# A nanobody against an Acetobacteraceae DNA-binding response regulator

The target, a DNA-binding response regulator from Acetobacteraceae: MTSGRHILLVEDESAIADLICTALEASDLRVTACAGVQPALETVELGPIALAIVDLSLPDGPPDRLIARLKAGGVPLIAISGDPAGLAALAPIPTLEKPFRIRALMDLVHTTLDGAAG

The starting nanobody: EVQLVESGGGLVQPGGSLRLSCAASGFTISVSLNSWVRQAPGKGLEWIGRIDFRGITEYNPSLKSLVTISRDNSKNTLYLQMNSLRAEDTATYYCAKEEFVVLPGGPGPGGIEYWGQGTTVTVSS

Backbone model:
Amino acid sequence: MTSGRHILLVEDESAIADLICTALEASDLRVTACAGVQPALETVELGPIALAIVDLSLPDGPPDRLIARLKAGGVPLIAISGDPAGLAALAPIPTLEKPFRIRALMDLVHTTLDGAAG
Amino acid sequence: EVQLVESGGGLVQPGGSLRLSCAASGFTISVSLNSWVRQAPGKGLEWIGRIDFRGITEYNPSLKSLVTISRDNSKNTLYLQMNSLRAEDTATYYCAKEEFVVLPGGPGPGGIEYWGQGTTVTVSS
Repeated sequence: MTSGRHILLVEDESAIADLICTALEASDLRVTACAGVQPALETVELGPIALAIVDLSLPDGPPDRLIARLKAGGVPLIAISGDPAGLAALAPIPTLEKPFRIRALMDLVHTTLDGAAG
Repeated sequence: EVQLVESGGGLVQPGGSLRLSCAASGFTISVSLNSWVRQAPGKGLEWIGRIDFRGITEYNPSLKSLVTISRDNSKNTLYLQMNSLRAEDTATYYCAKEEFVVLPGGPGPGGIEYWGQGTTVTVSS
């Protein structure tokens, strides 16, 4: 079976991470959730990532290094933030500003994965 | 396509217990936010409580000691257990589906999207 599209989720709020993981797994996607930049970088080095969902507000600092590494590896990105200025700086990366409906994230994930699989 | 169908209402004597069911179709209850609401004759809607995707419940403080919300994910069914029923608990009971919203501080309710048709409970001798 082709289950195994691996999603990296970088989100430090555990309730948000749990909701997003639950929704992704209901769509037959495999997800690794990291609460910070360093564990996310380690996850990227272990194997291919089909898509990364990155919250810009993380406890171990801004995710600039992670975003640069993901771009360099050609990994599609979705950025999430409560700060529209931080999201605007990431164009043309797809973004979601909090608050957002979980349905909106899932739609964007599927659109992004369909485009990447091409 | 989303449907919520309540059942289990009827006549019960004061002090009795009753379990209502809400069969869901068109969505998966284990990844949604679901609630129970009631409306007594001639009164407004009264929120009873909700259960989230983690199975965590929240209740109206005035009803907390009388009710328990649970679910059976394999049957896609939500339950409301009511105990020590009184005449004032006579009402039409509705189940509802709420959308999750991701807020800066965590997931929260985005409002009721769908309602069931309701099931009537009458508490009378």

Residues are numbered sequentially along each chain, without an antibody numbering scheme. The site on the target combined a helical face, from Ala15 to Ala26, with a stretch from Lys98 to Arg103 that mixed hydrophobic and basic side chains. The nanobody's CDR1 and CDR2 met the helix, while CDR3 spanned both parts and hydrogen-bonded, backbone to backbone, with target Phe100 and Ile102.

All structures and binding effects here were computed, not measured, and may be mistaken. Each mutant was compared with the reference, the best design up to that point, and its mutations were carried forward only if it ranked higher.

## 1. Phe53Tyr + Gly110Asp

Phe53 in CDR2 lay against target Asp18 and Leu19, while Gly110 in CDR3 grazed target Arg101. The predicted change in binding was a decrease. The mutant could not be placed reliably on the target, so its contacts offered no explanation.

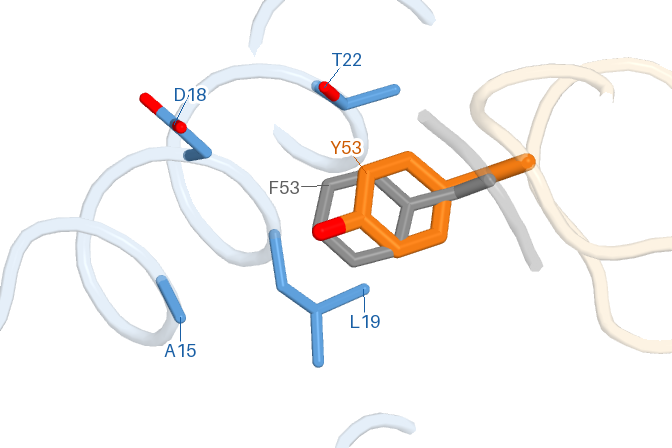
Phe53Tyr beside target Ala15, Asp18, Leu19 and Thr22, with the old side chain gray, the new one orange and target residues blue. Throughout, dashed lines are the polar contacts of just the one model drawn; some don't hold up in repeat predictions, and the text doesn't count them.

## 2. Glu99Trp

Glu99 in CDR3 rested against target Arg101 and Arg103, forming a salt bridge with the latter. With tryptophan there, modelled binding fell sharply. No dependable pose emerged, but replacing an acid with a bulky neutral ring beside arginines probably sacrificed a useful attraction.

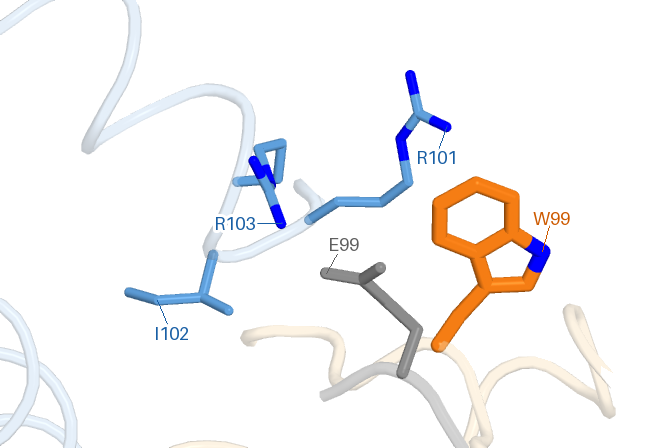
Glu99Trp with target Arg101, Ile102 and Arg103.

## 3. Pro107Ile

Pro107 in CDR3 sat on Ala15, Ile16 and Leu19 of the target helix. The computed verdict was an improvement, and this mutant became the reference.

Ile107 covered the same residues. Elsewhere, binder Val102 reached target Lys98 and the backbone of binder Gly110 hydrogen-bonded to target Arg101, although binder Arg54 lost its salt bridge to target Asp18. Isoleucine may have filled the hydrophobic patch better, or removing proline's backbone constraint may have let the loop settle.

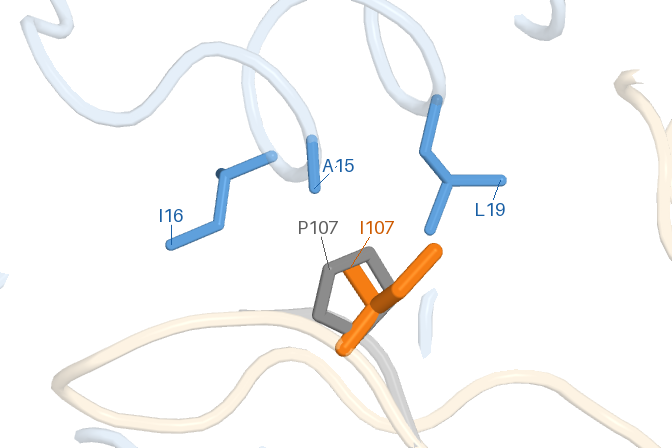
Pro107Ile with target Ala15, Ile16 and Leu19.

## 4. Pro104Leu + Glu113Lys

In CDR3, Pro104 leaned on target Lys98 and Glu113 paired with target Arg103. The pair of mutations was expected to weaken binding. Leu104 added contact with target Gly82, but Lys113 found no steady partner. Charge reversal beside an arginine seemed the likelier cost, though it was not tested alone.

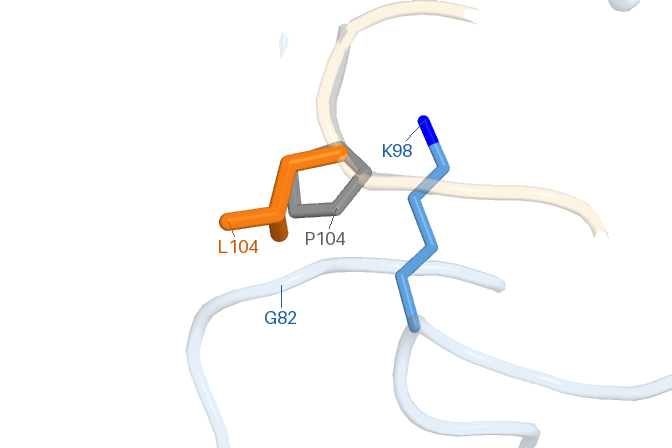
Pro104Leu with target Gly82 and Lys98.

## 5. Glu99Asp + Gly106Ser

Binder Glu99 now formed salt bridges with target Arg101 and Arg103, and Gly106 in CDR3 brushed target Glu13 and Ile16. The mutant was predicted to be on par with the reference and was not kept.

Asp99 retained the salt bridge to target Arg103 and a hydrogen bond to its backbone, but lost Arg101. Ser106 stayed peripheral. The shorter acid apparently preserved enough of the charge pairing.

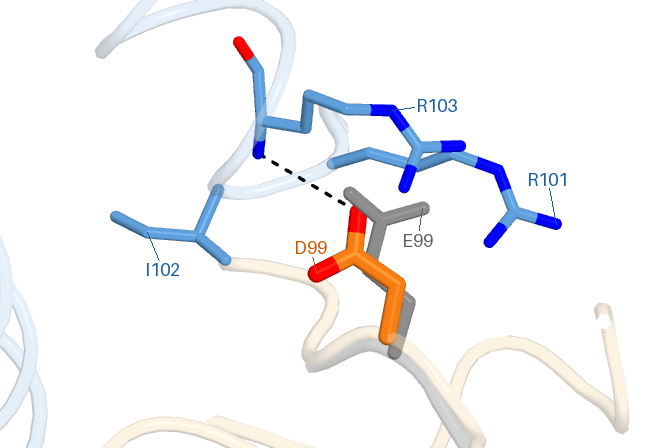
Glu99Asp with target Arg101, Ile102 and Arg103.

## 6. Val101Trp + Gly105His

Within CDR3, Val101 rested on target Pro99 and Gly105 skimmed target Glu13. The calculation returned a decrease in binding.

Trp101 spread across target Pro99, Phe100 and Arg101, and His105 hydrogen-bonded to target Glu13. The binder backbone gained a hydrogen bond from Pro104 to target Lys98 but lost the one from Gly110 to target Arg101. The added bulk may have disturbed the loop's seating.

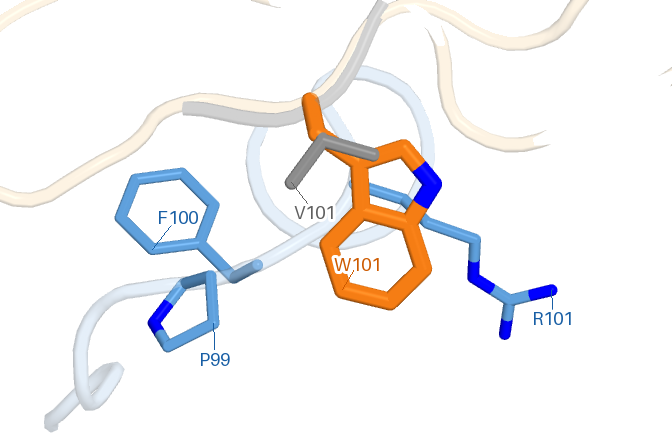
Val101Trp with target Pro99, Phe100 and Arg101.

## 7. Phe100Tyr + Pro104Gln

The binder's Phe100 lay against target Leu19 and Ile102, pairing backbones with Ile102, while its Pro104 met target Lys98. Predicted binding went up, and both mutations entered the reference.

Tyr100 kept the same contacts, and Gln104 only brushed target Ile16, Gly82 and Lys98. The contacts did not explain the gain, and neither mutation could be credited alone.

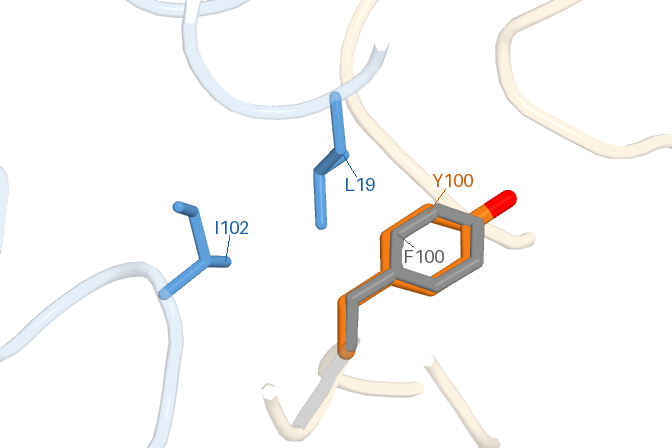
Phe100Tyr with target Leu19 and Ile102.

## 8. Gln104Trp

Binder Gln104 sat at the fringe of target Ile16, Gly82 and Lys98. The computed verdict for tryptophan was essentially no change, so glutamine stayed. Trp104 made fuller contact with target Gly82 and Lys98, suggesting that extra packing at this edge was worth little.

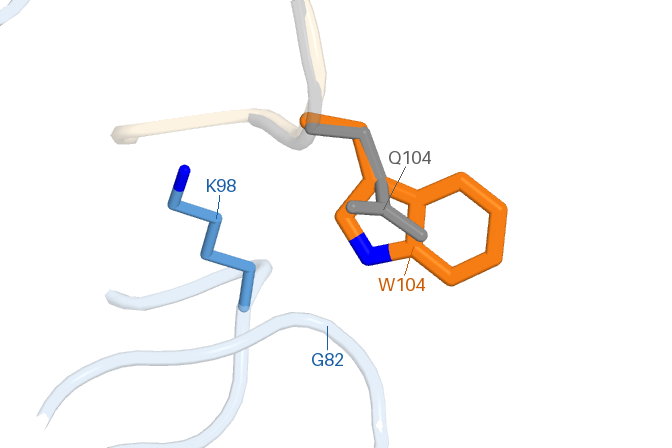
Gln104Trp with target Gly82 and Lys98.

## 9. Gly106Tyr + Glu113Gln

Binder Gly106 lightly touched target Ile16, and Glu113 held its salt bridge to target Arg103. With both replaced, the modelled interaction weakened.

Tyr106 remained marginal, Gln113 only grazed target Arg103, and binder Ile107 slipped off target Ala15. Gains elsewhere, including a salt bridge from binder Glu99 to target Arg101, did not compensate. As in mutant 4, losing the acid at 113 was a plausible cause.

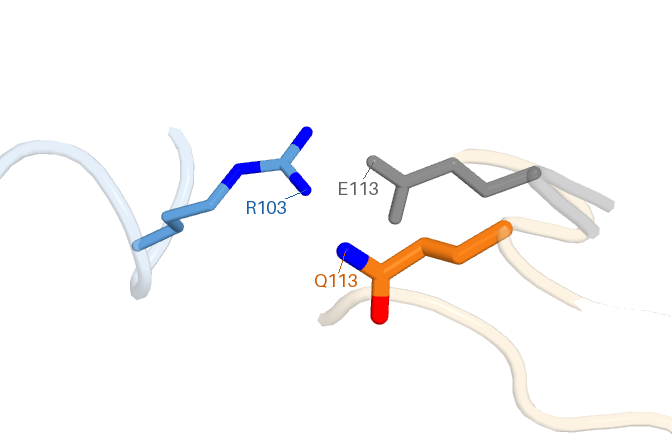
Glu113Gln with target Arg103.

## 10. Thr28Asn + Ser30Ile

In CDR1, Thr28 had no persistent contact and Ser30 just reached target Thr22. The mutant was predicted to be superior to the reference and replaced it.

Asn28 brushed target Ala26, and Ile30 brushed target Thr22 and Ala26. The clearer changes were in CDR3, where Glu99 and Glu113 each gained a salt bridge to target Arg101, and Glu99 also met target Ile102. The pair may have acted indirectly, by adjusting how the nanobody sat.

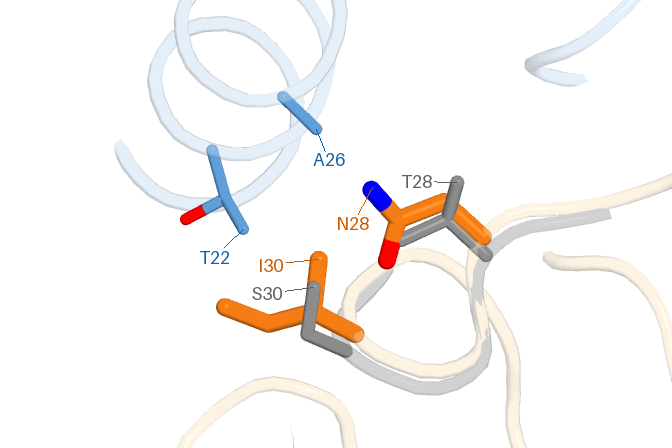
Thr28Asn + Ser30Ile with target Thr22 and Ala26.

## 11. Tyr100Leu + Val102Glu

Binder Tyr100 covered target Leu19 and Ile102, and Val102 nestled among target Ile16, Lys98 and Phe100. Both paired with the target backbone. The predicted change was a large decrease in binding.

The new residues kept those contacts, but binder Glu99 lost packing against target Ile102 and Arg103, and binder Gly110 lost its hydrogen bond. Partly burying a carboxylate among hydrophobic side chains was probably costly, and giving up the aromatic ring may have added to it.

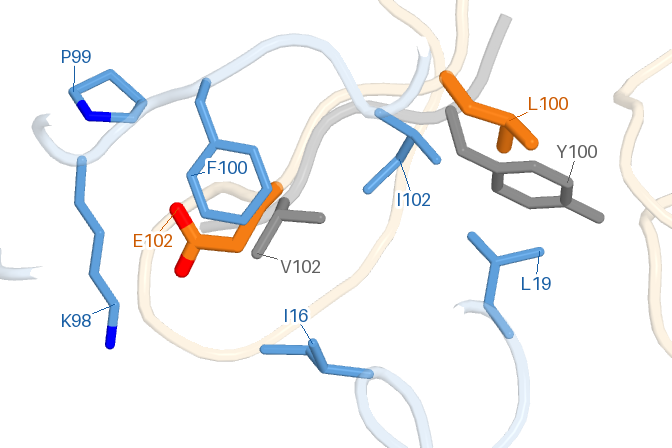
Tyr100Leu + Val102Glu with target Ile16, Leu19, Lys98, Pro99, Phe100 and Ile102.

## 12. Val101Tyr + Ile107Val

Binder Val101 contacted target Pro99, and Ile107 covered target Ala15, Ile16 and Leu19. Modelled binding went down.

Tyr101 extended to target Phe100 and Arg101, hydrogen-bonding to the arginine, while binder Glu99 lost its salt bridge there and its contact with target Ile102. Val107 kept the same partners. As in mutant 6, a large ring at 101 may have disrupted other interactions with that arginine, though the smaller valine could also have contributed.

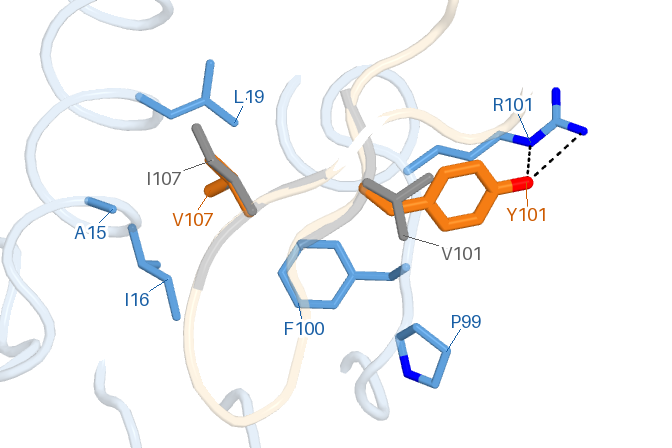
Val101Tyr + Ile107Val with target Ala15, Ile16, Leu19, Pro99, Phe100 and Arg101.

## 13. Glu99Trp + Leu103Gln

Binder Glu99 bridged target Arg101 and Arg103 and touched Ile102, while Leu103 in CDR3 skirted target Ile16, Lys98 and Pro99. The computed verdict was impaired binding.

Trp99 kept only packing against target Arg101, Gln103 stayed peripheral, and binder Gly110 lost its hydrogen bond. Given mutant 2, the missing acid was the likely cause.

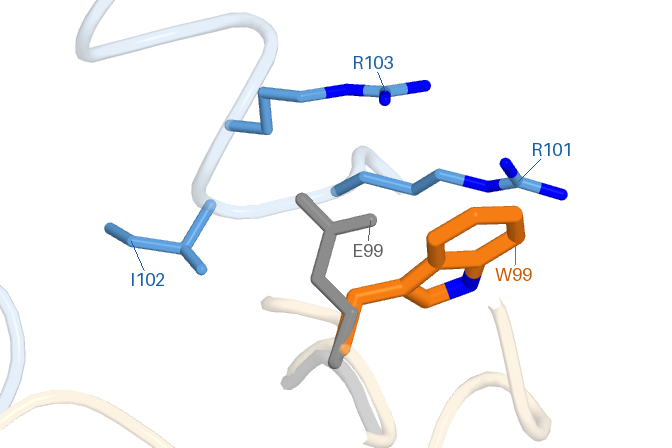
Glu99Trp with target Arg101, Ile102 and Arg103.

## 14. Phe53Tyr + Glu99Tyr

Binder Phe53 lay across target Asp18, Leu19 and Thr22, and Glu99 engaged target Arg101 through Arg103. These mutations were expected to loosen the interaction.

Tyr53 kept its packing and added a hydrogen bond to target Asp18. Tyr99 merely leaned on target Arg101, and binder Gly110 again lost its hydrogen bond. The lost salt bridges probably outweighed any gain, and Tyr53 had also featured in the lower-ranked mutant 1.

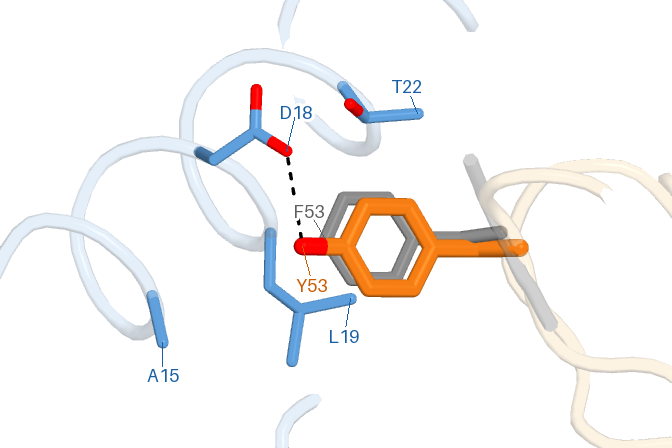
Phe53Tyr with target Ala15, Asp18, Leu19 and Thr22.

## 15. Ile30Phe + Gln104Thr

Binder Ile30 grazed target Thr22 and Ala26, as Gln104 did target Ile16, Gly82 and Lys98. In predicted binding, the mutant was inferior to the reference.

Phe30 settled on target Ala26, and Thr104 remained marginal. Binder Val31 lost contact with target Ala23, and binder Glu99 with target Ile102. The larger ring may have nudged CDR1 out of position.

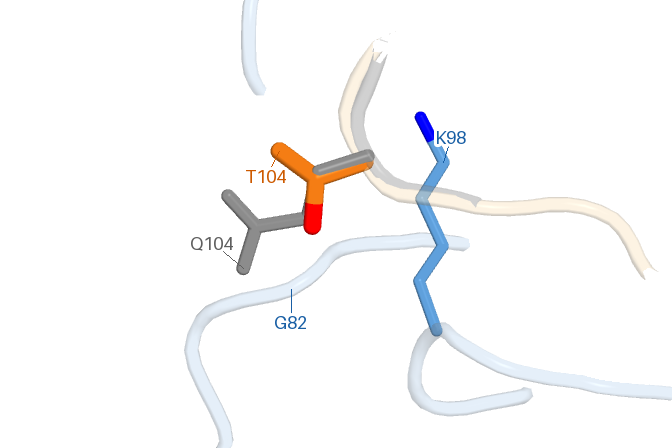
Gln104Thr with target Gly82 and Lys98.

## 16. Val31His + Glu99Val

Val31 in CDR1 sat on target Thr22 and Ala23, while binder Glu99 paired with target Arg101 and Arg103. Computed binding decreased.

His31 exchanged target Ala23 for Ala26, Val99 retained only packing against target Arg101, and binder Glu113 lost its salt bridge to that arginine. Once more, a neutral residue at 99 was the main suspect, though the histidine's share was unknown.

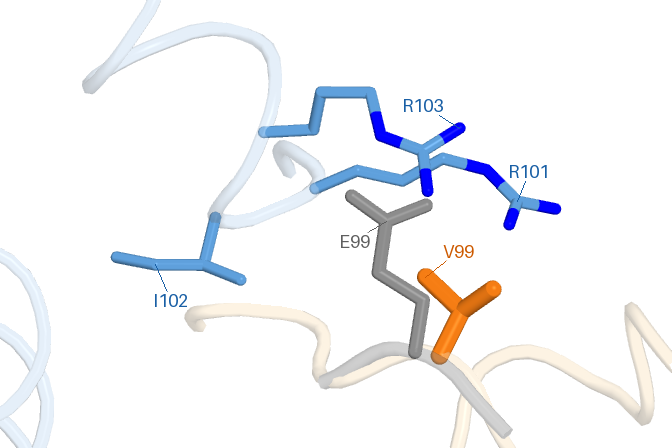
Glu99Val with target Arg101, Ile102 and Arg103.

## 17. Phe53Asp + Gly106Pro

Binder Phe53 covered target Asp18, Leu19 and Thr22, and Gly106 skimmed target Glu13 and Ile16. Predicted binding dropped steeply.

There was no trustworthy pose to inspect. Aspartate would remove aromatic packing and bring a like charge near target Asp18, while proline could strain CDR3. Either might have accounted for the fall.

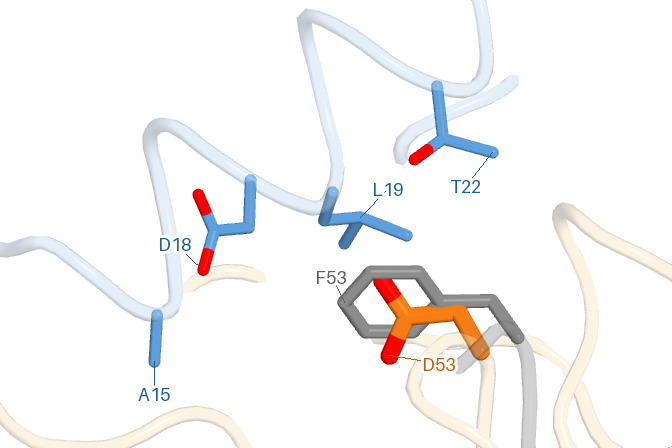
Phe53Asp with target Ala15, Asp18, Leu19 and Thr22.

## The final design and what the target wants

Mutant 10 was the best overall, carrying Thr28Asn + Ser30Ile + Phe100Tyr + Pro104Gln + Pro107Ile. It ranked far above the start in predicted binding, with moderate confidence in the modelled interface.

Its sequence: EVQLVESGGGLVQPGGSLRLSCAASGFNIIVSLNSWVRQAPGKGLEWIGRIDFRGITEYNPSLKSLVTISRDNSKNTLYLQMNSLRAEDTATYYCAKEEYVVLQGGIGPGGIEYWGQGTTVTVSS

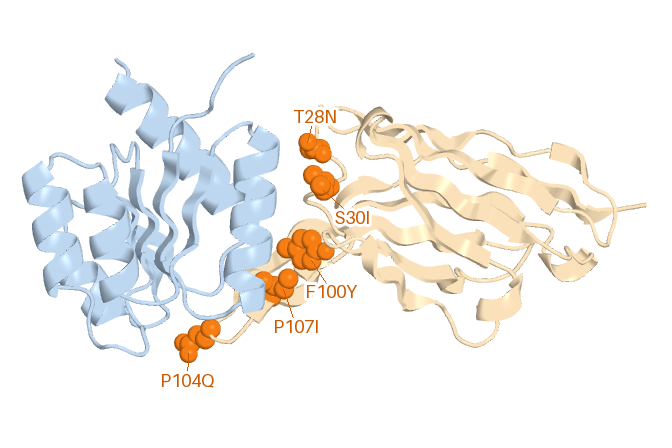
The final complex, with the target pale blue, the binder pale orange and side chains that differ from the start as orange spheres.

The predictions favored a binder that covered the target helix with hydrophobic side chains: Val31, Phe53 and Ile107, the last being the only gain isolated by a single mutation. At the center of CDR3 they favored an aromatic Tyr100, a compact Val101 and a nonpolar Val102, with positions 100 and 102 pairing with the target backbone. Opposite target Arg101 and Arg103 they favored acids at binder positions 99 and 113, with aspartate apparently tolerated at 99. At the rim, binder Asn28 and Ile30 helped as a pair, and position 104 accepted glutamine or tryptophan.

The predictions disfavored mutants that removed either acid, put an acid at binder position 53 or 102, or placed a large ring at 30 or 101, although most of that evidence came from paired mutations. Extra contacts from bulkier side chains generally counted for less than preserving the hydrophobic packing and the salt bridges beside it.